# Nanobody design against a bacterial antibiotic biosynthesis monooxygenase

The target was a bacterial antibiotic biosynthesis monooxygenase, or possibly one domain of it.

Target sequence: MYLVTGSFLFKQDDLERAKSIMQKIVEVGRTEAGIVRYTFYPDPVDPLRYFLFEEWETKETHDDHFNSDFMQATVPGLFECFAEPPEVNYYDATVVGTL

Starting nanobody: QVQLVESGGGLVQAGGSLRLSCAVSGRTRSIYAMGWFRQAPGKEREFVATIDWYWGKTLYADSVKGRFTISRDTAKNMVFLQMNSLKIEDTALYYCAVLRMSPHQNEEDLNSYAYWGQGTQVTVSS

Predicted starting complex, target first:
């Protein structure tokens, strides 16, 4: 499985706009081929910090999503809301245990 | 379908200064970063400097650190390279380039850049 994680810090003045954009991204991303999980999570201590988790069946299904017309049109607006460069990591992973 | 036009090249004496400009037009959505590359006669194109479009973060080749400064004007879709303390080895054709948003982009890797200008010649004489 293909995992994507992100850590984002938003500008205070852009937080409500960022939330609206994140909602649209999740609503679209959850309908796409190969999607397993797609969620942004607020940090419980820092309200300007969000964590992104995506799980895709394959790297190719993630890349199709990222390169889509919707994402290419939408992601720039989200980037404008960041106070600093985002931290994004990509993993080829397997489940090694389940609780 | 982005177009880039470099300007500001020319002949300059060693120790002198020159400022390059690059204007970007067309579909400028999804610009992640802009960079300057150079190619001396008989050599491969090499990284000089990059600036990201959103936060102004810069990265420089070791050979130009402290002498060159990259800057941007996002309202005018322009990027600039201020070159100070020029050396004879800085003689090259200087290219402006656009890095688009993509998974796994590398700001120093010329193969990551989607659009290129025609270049502007910088010649440093003794």

The site comprised helical residues (K59, H62, D63, F66, N67, Q72, V75, P76, F79, E80), a loop (F82 to P86) and strand residues Y2 and Y90. Numbering is sequential along each chain, without an antibody scheme, and all mutations were in the nanobody. The structures and binding effects, however plausible, were computed rather than measured.

## Round 1: W55V/H104Y

W55 in CDR2 lay against target F79, F82 and E84 to P86, and hydrogen-bonded to the F82 backbone. H104 in CDR3 hydrogen-bonded to target Y2 and touched Y90.

W55V/H104Y probably impaired binding. No reliable pose emerged. Valine may have been too small to cover the target loop, though H104Y could also have contributed.

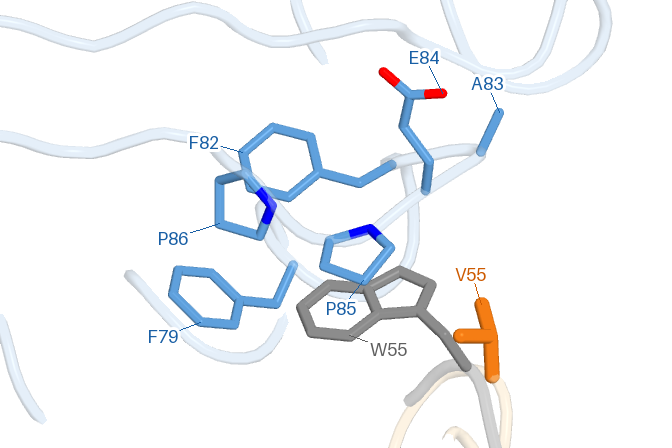
W55V, laid onto the earlier pose, by target F79 and F82 to P86, with the old side chain gray, the new one orange and target residues blue. Dashes in these pictures mark polar contacts in a single prediction; some don't hold up in repeat predictions, and the text doesn't count them.

## Round 2: Y54I/W55V/P103V

Y54 in CDR2 rested on target F79 and E80, W55 covered the target loop, and P103 in CDR3 sat against target H62 and F66.

When Y54I/W55V/P103V was modeled, the complex was destabilized. Its arrangement was uncertain. The replacements stayed hydrophobic, so ring shape may have mattered as well as greasiness.

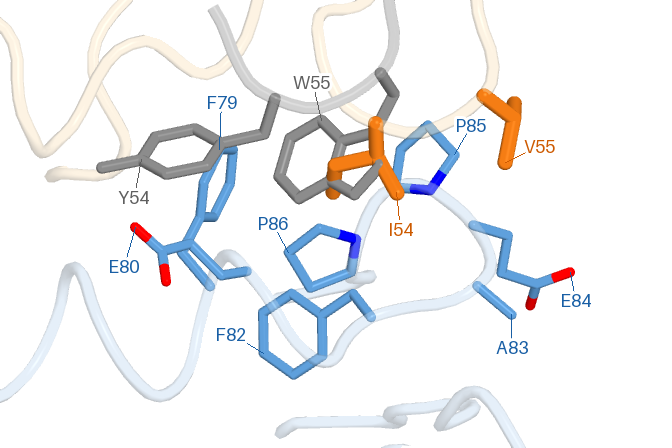
W55V and Y54I near target F79, E80 and F82 to P86.

## Round 3: P103S

This mutation replaced only the proline that touched target H62 and F66.

The modeled complex suggested that P103S, versus the running best, loosened binding. The nanobody could not be placed with confidence. Proline offers a nonpolar ring and restricts the backbone, and serine probably gave up both benefits.

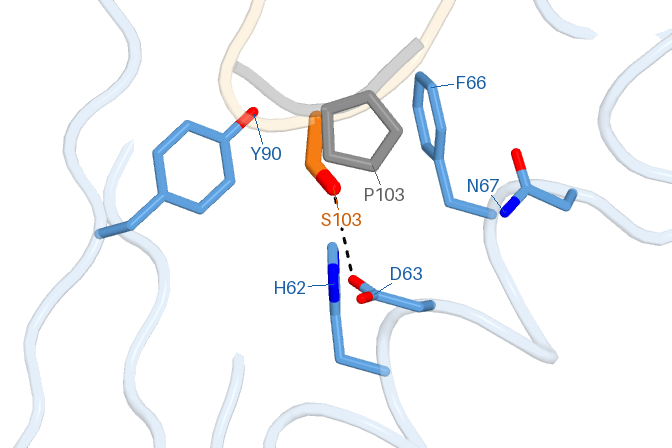
P103S near target H62, D63 and F66.

## Round 4: Y54R/R100K

Y54 contacted target F79 and E80, while R100 in CDR3 only grazed target Q72.

The predicted affinity of Y54R/R100K came out behind the running best. There was no dependable pose to inspect. R100K kept its charge, making the lost tyrosine ring the likelier cause.

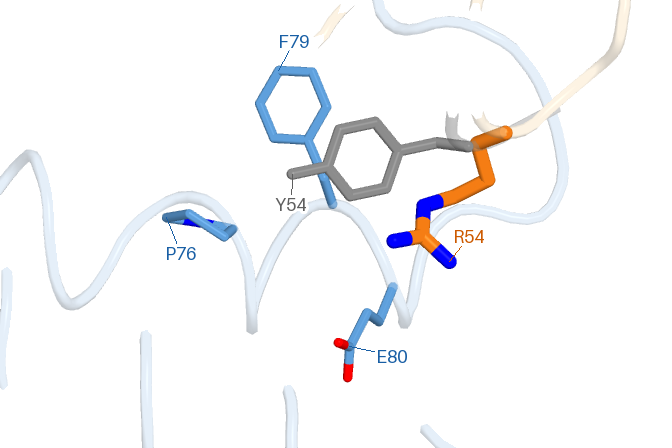
Y54R near target P76, F79 and E80.

## Round 5: S30Y/M101E/S102L

S30 in CDR1 hydrogen-bonded to target Q72. In CDR3, M101 nestled among target F66, V75, P76 and F79, and S102 brushed F66.

S30Y/M101E/S102L was predicted to hurt binding. The model settled on no clear complex. Placing glutamate's charge in a hydrophobic patch was a plausible cost, although the other mutations may have added to it.

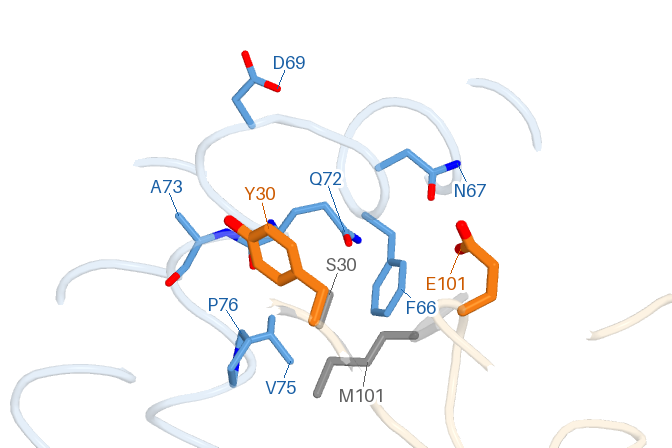
M101E and S30Y, laid onto the earlier pose, near target F66, Q72, V75 and P76.

## Round 6: S30F/Y32H/W55R

S30 supplied a hydrogen bond to target Q72, Y32 in CDR1 leaned on target F79, and W55 spanned the target loop.

The predicted outcome for S30F/Y32H/W55R was a loss of affinity. No trustworthy pose resulted. Phenylalanine could not replace serine's hydrogen bond, and the more polar histidine and arginine may have suited their largely nonpolar partners poorly.

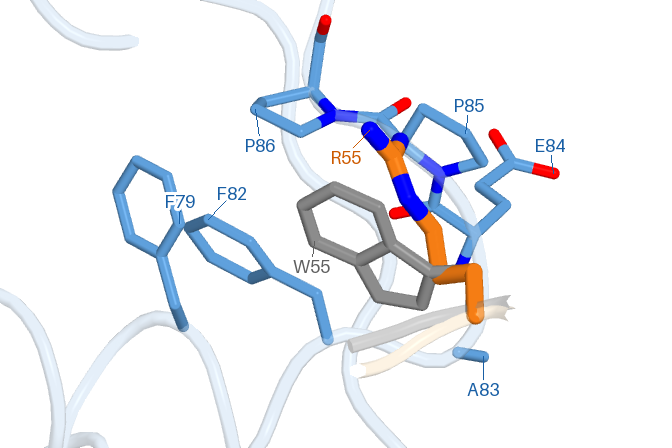
W55R, laid onto the earlier pose, near target F79 and F82 to P86.

## Round 7: Y54R

The tyrosine beside target F79 and E80 was changed again, this time alone.

Y54R probably impaired binding. The binding mode was unresolved. Arginine could in principle pair with E80, but that apparently did not compensate for losing a ring against F79. This mutation could therefore have accounted for round 4.

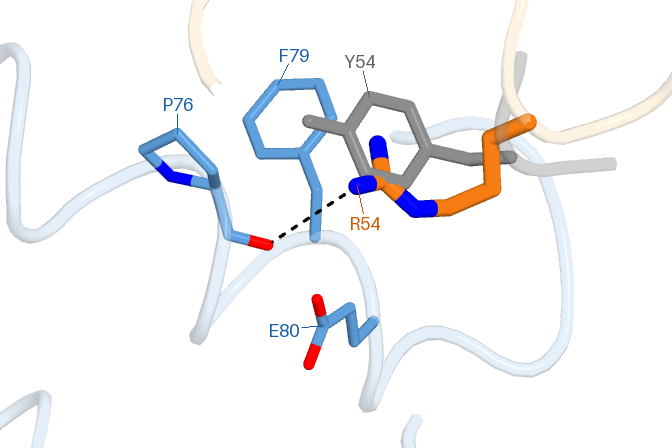
Y54R beside target P76, F79 and E80.

## Round 8: Y54T/P103G

Y54 met target F79 and E80, and P103 met target H62 and F66.

When Y54T/P103G was modeled, the complex was destabilized, and no convincing pose was found. Both replacements offered less packing surface, and glycine may also have made CDR3 too flexible.

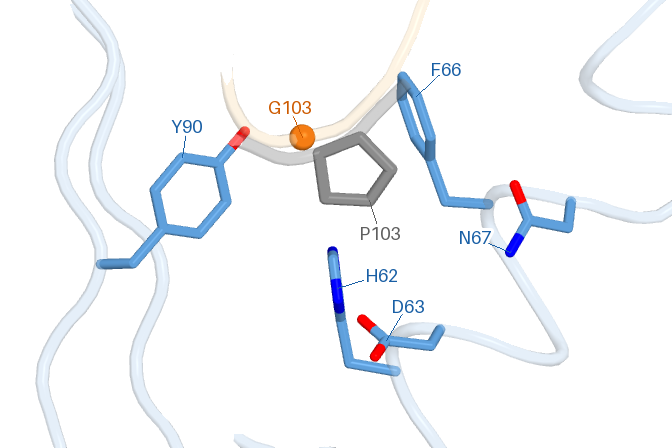
P103G near target H62, D63 and F66.

## Round 9: S30N/W55F

S30 hydrogen-bonded to target Q72. W55 covered target F79, F82 and E84 to P86, with a hydrogen bond to the F82 backbone.

The modeled complex suggested that S30N/W55F tightened binding, and it became the running best. N30 kept the Q72 bond. F55 still covered F82 and E84 to P86, but lost F79 and the backbone bond, which thus seemed dispensable. Elsewhere, H104 gained contact with target K59, and Y54 left E80. The smaller ring may have seated better, but neither mutation was tested alone.

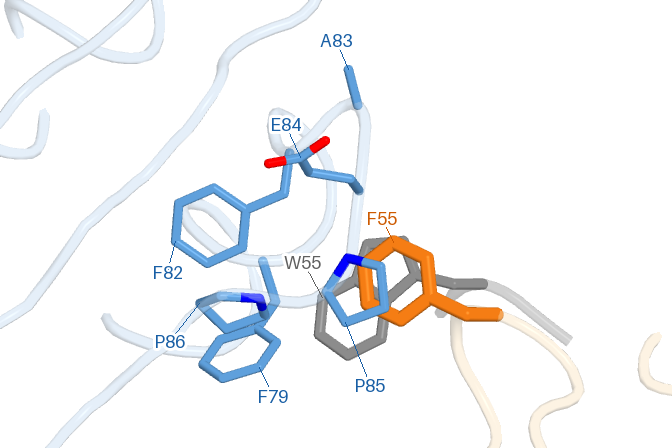
W55F near target F79 and F82 to P86.

## Round 10: M101F

In the running best, M101 touched target V75, P76 and F79.

The predicted affinity of M101F came out ahead, and the mutation was carried forward. F101 kept those contacts and also reached target F66, while its backbone hydrogen-bonded to Q72. A rigid aromatic ring probably filled the hydrophobic patch between F66 and F79 better than flexible methionine.

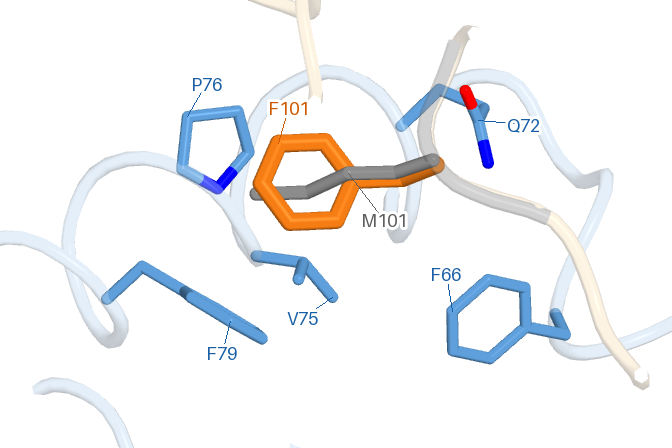
M101F among target F66, Q72, V75, P76 and F79.

## Round 11: R29L/F101S/H104W

R29 in CDR1 rested on target P76, and F101 filled the hydrophobic patch. H104 hydrogen-bonded to target Y2 and touched K59 and Y90.

R29L/F101S/H104W was predicted to hurt binding badly. No credible pose remained. Serine probably left the patch unfilled, and bulky tryptophan may have fitted poorly at 104, but their effects could not be separated.

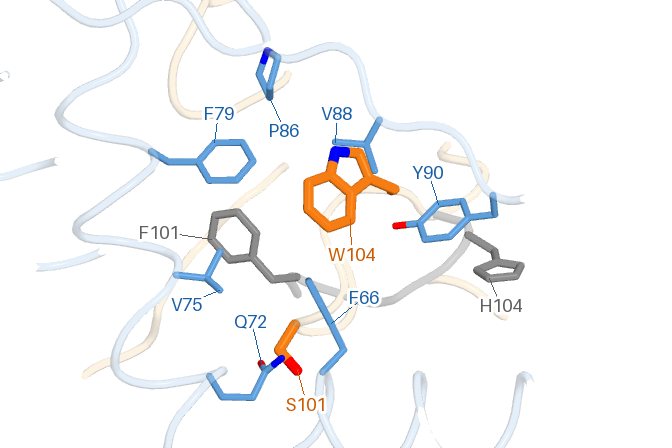
H104W and F101S, laid onto the earlier pose, near target F66, V75, F79 and Y90.

## Round 12: H104R

This round changed only the histidine that bonded to target Y2 and lay against K59 and Y90.

The predicted outcome for H104R was essentially no change in affinity, and the running best stood. R104 preserved those contacts and formed a salt bridge with target D63. Its positive charge also lay close to K59, so attraction and repulsion may have canceled.

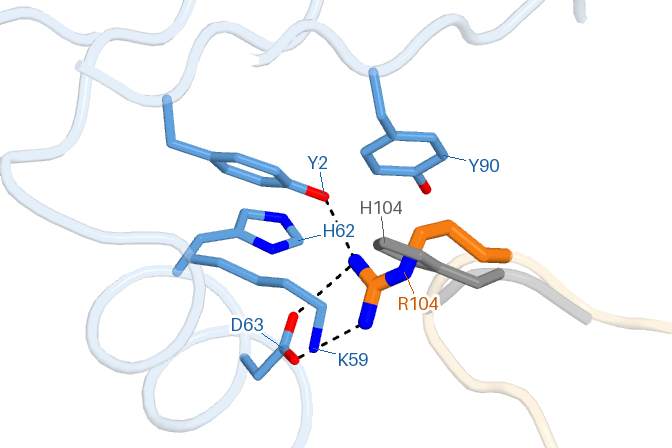
H104R among target Y2, K59, H62, D63 and Y90.

## Round 13: R29P/Y32N

Both mutations fell in CDR1, where R29 touched target P76 and Y32 touched target F79.

R29P/Y32N probably impaired binding severely. P29 made no lasting contact, and N32 only skimmed F79. N30 gained contact with target P76 and a hydrogen bond to the Q72 backbone, while P103 traded target D63 for Y90. F101 lost its backbone bond to Q72. Losing the tyrosine ring, reshaping CDR1 with proline, or both could have been responsible.

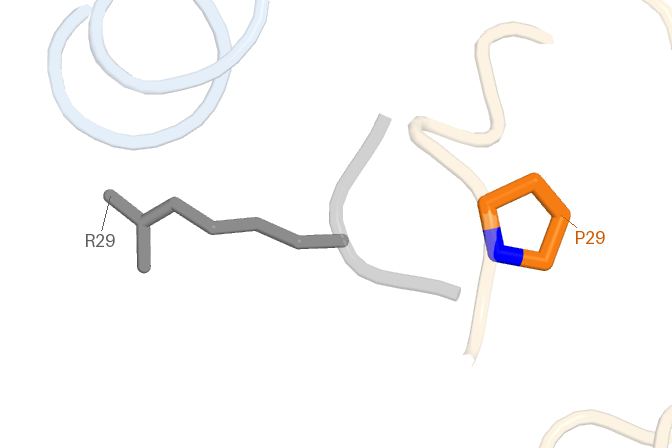
R29P, with the old binder laid onto the new pose and no target residue close enough to draw.

## Round 14: R29D/L110P

R29 lay on target P76, whereas L110 in CDR3 had no consistent target contact.

When R29D/L110P was modeled, the complex was about as stable as before, and the pair was not kept. D29 barely reached P76, and P110 stayed off the interface. Tolerance of a charge reversal suggested that R29 had contributed little.

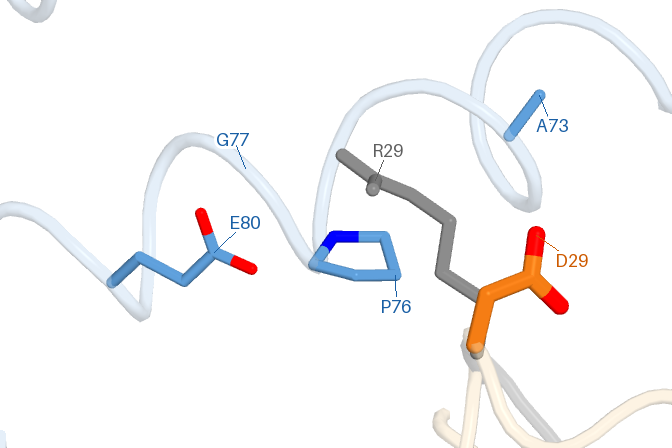
R29D near target A73, P76, G77 and E80.

## Round 15: R29D/R100G/H104R

R29 touched target P76, R100 grazed Q72, and H104 engaged Y2, K59 and Y90.

The modeled complex suggested that R29D/R100G/H104R tightened binding, making it the new running best. D29 only brushed P76, and G100 had no stable contact. R104 kept histidine's partners and again bridged to target D63, close to K59.

The contacts did not explain the gain, since H104R alone and R29D with L110P had been neutral. Glycine may have relaxed CDR3, or the mutations may have worked together, but R100G was never isolated.

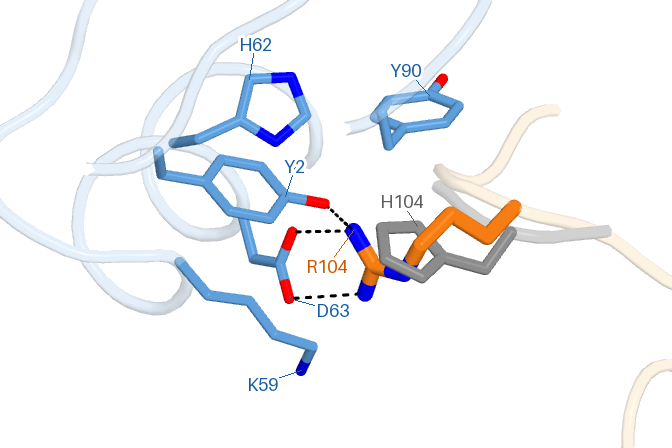
H104R beside target Y2, K59, H62, D63 and Y90.

## Round 16: F55L/F101A/P103E

F55 covered target F82 and E84 to P86, F101 occupied the hydrophobic patch, and P103 touched target H62, D63 and F66.

The predicted affinity of F55L/F101A/P103E came out far behind the running best. No reliable complex was obtained. Removing both aromatic rings probably cost packing, and glutamate may have been repelled by D63.

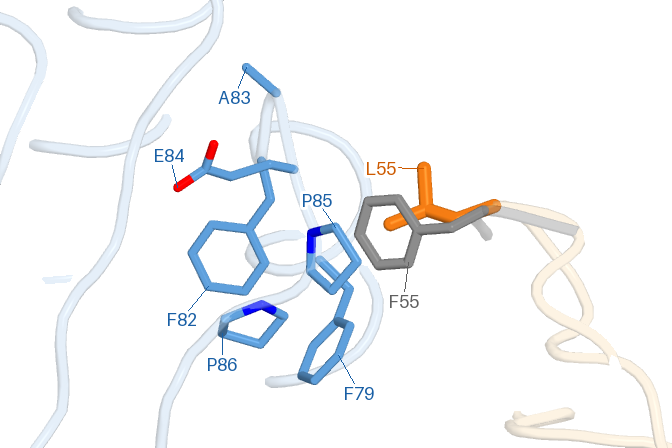
F55L, laid onto the earlier pose, near target F79 and F82 to P86.

## Round 17: Y32F/F55Y/P103L

Y32 leaned on target F79, F55 on the target loop, and P103 on target H62, D63 and F66.

Y32F/F55Y/P103L was predicted to hurt binding greatly, and its pose was uncertain. The aromatic swaps only removed or added a hydroxyl, so losing proline's constraint was a plausible cause, consistent with round 3. An effect of either hydroxyl could not be excluded.

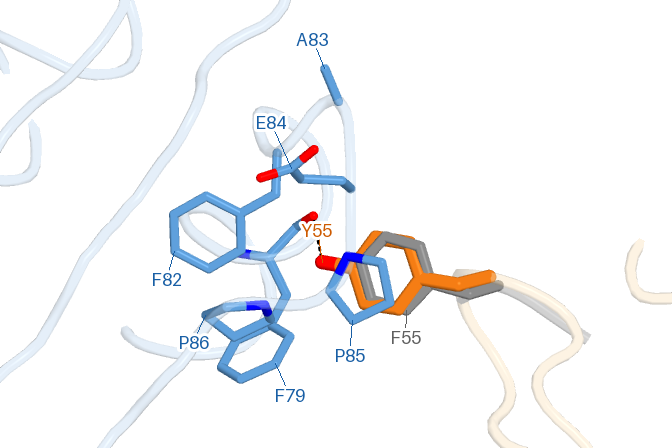
F55Y near target F79 and F82 to P86.

## What the target favored

The best design came from round 15 and carried R29D/S30N/W55F/R100G/M101F/H104R. It was predicted to bind far better than the starting nanobody, with moderate confidence in the interface.

Final nanobody: QVQLVESGGGLVQAGGSLRLSCAVSGRTDNIYAMGWFRQAPGKEREFVATIDWYFGKTLYADSVKGRFTISRDTAKNMVFLQMNSLKIEDTALYYCAVLGFSPRQNEEDLNSYAYWGQGTQVTVSS

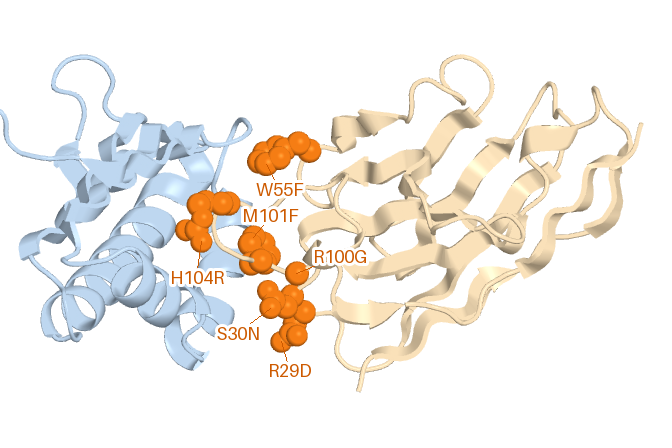
The final complex, with the target pale blue, the nanobody pale orange and side chains that differ from the start as orange spheres.

The predictions favored rings against the target's nonpolar surfaces. Nanobody F101 filled the patch formed by target F66, V75, P76 and F79, and was the only mutation to help on its own. Nanobody Y32 and Y54 also packed against F79, with Y54 touching E80 again in the final model. Phenylalanine at 55 suited the loop from F82 to P86, and proline at 103 suited H62, D63 and F66.

Around these, the models favored a small polar residue at nanobody position 30 to bond with target Q72, and histidine or arginine at 104 to bond with target Y2. Positions 29 and 100 did not need their arginines.

The predictions argued against replacing P103 or Y54, where every variant lost ground. Small or charged residues at 55 and 101 also looked worth avoiding, although they were only tried alongside other mutations.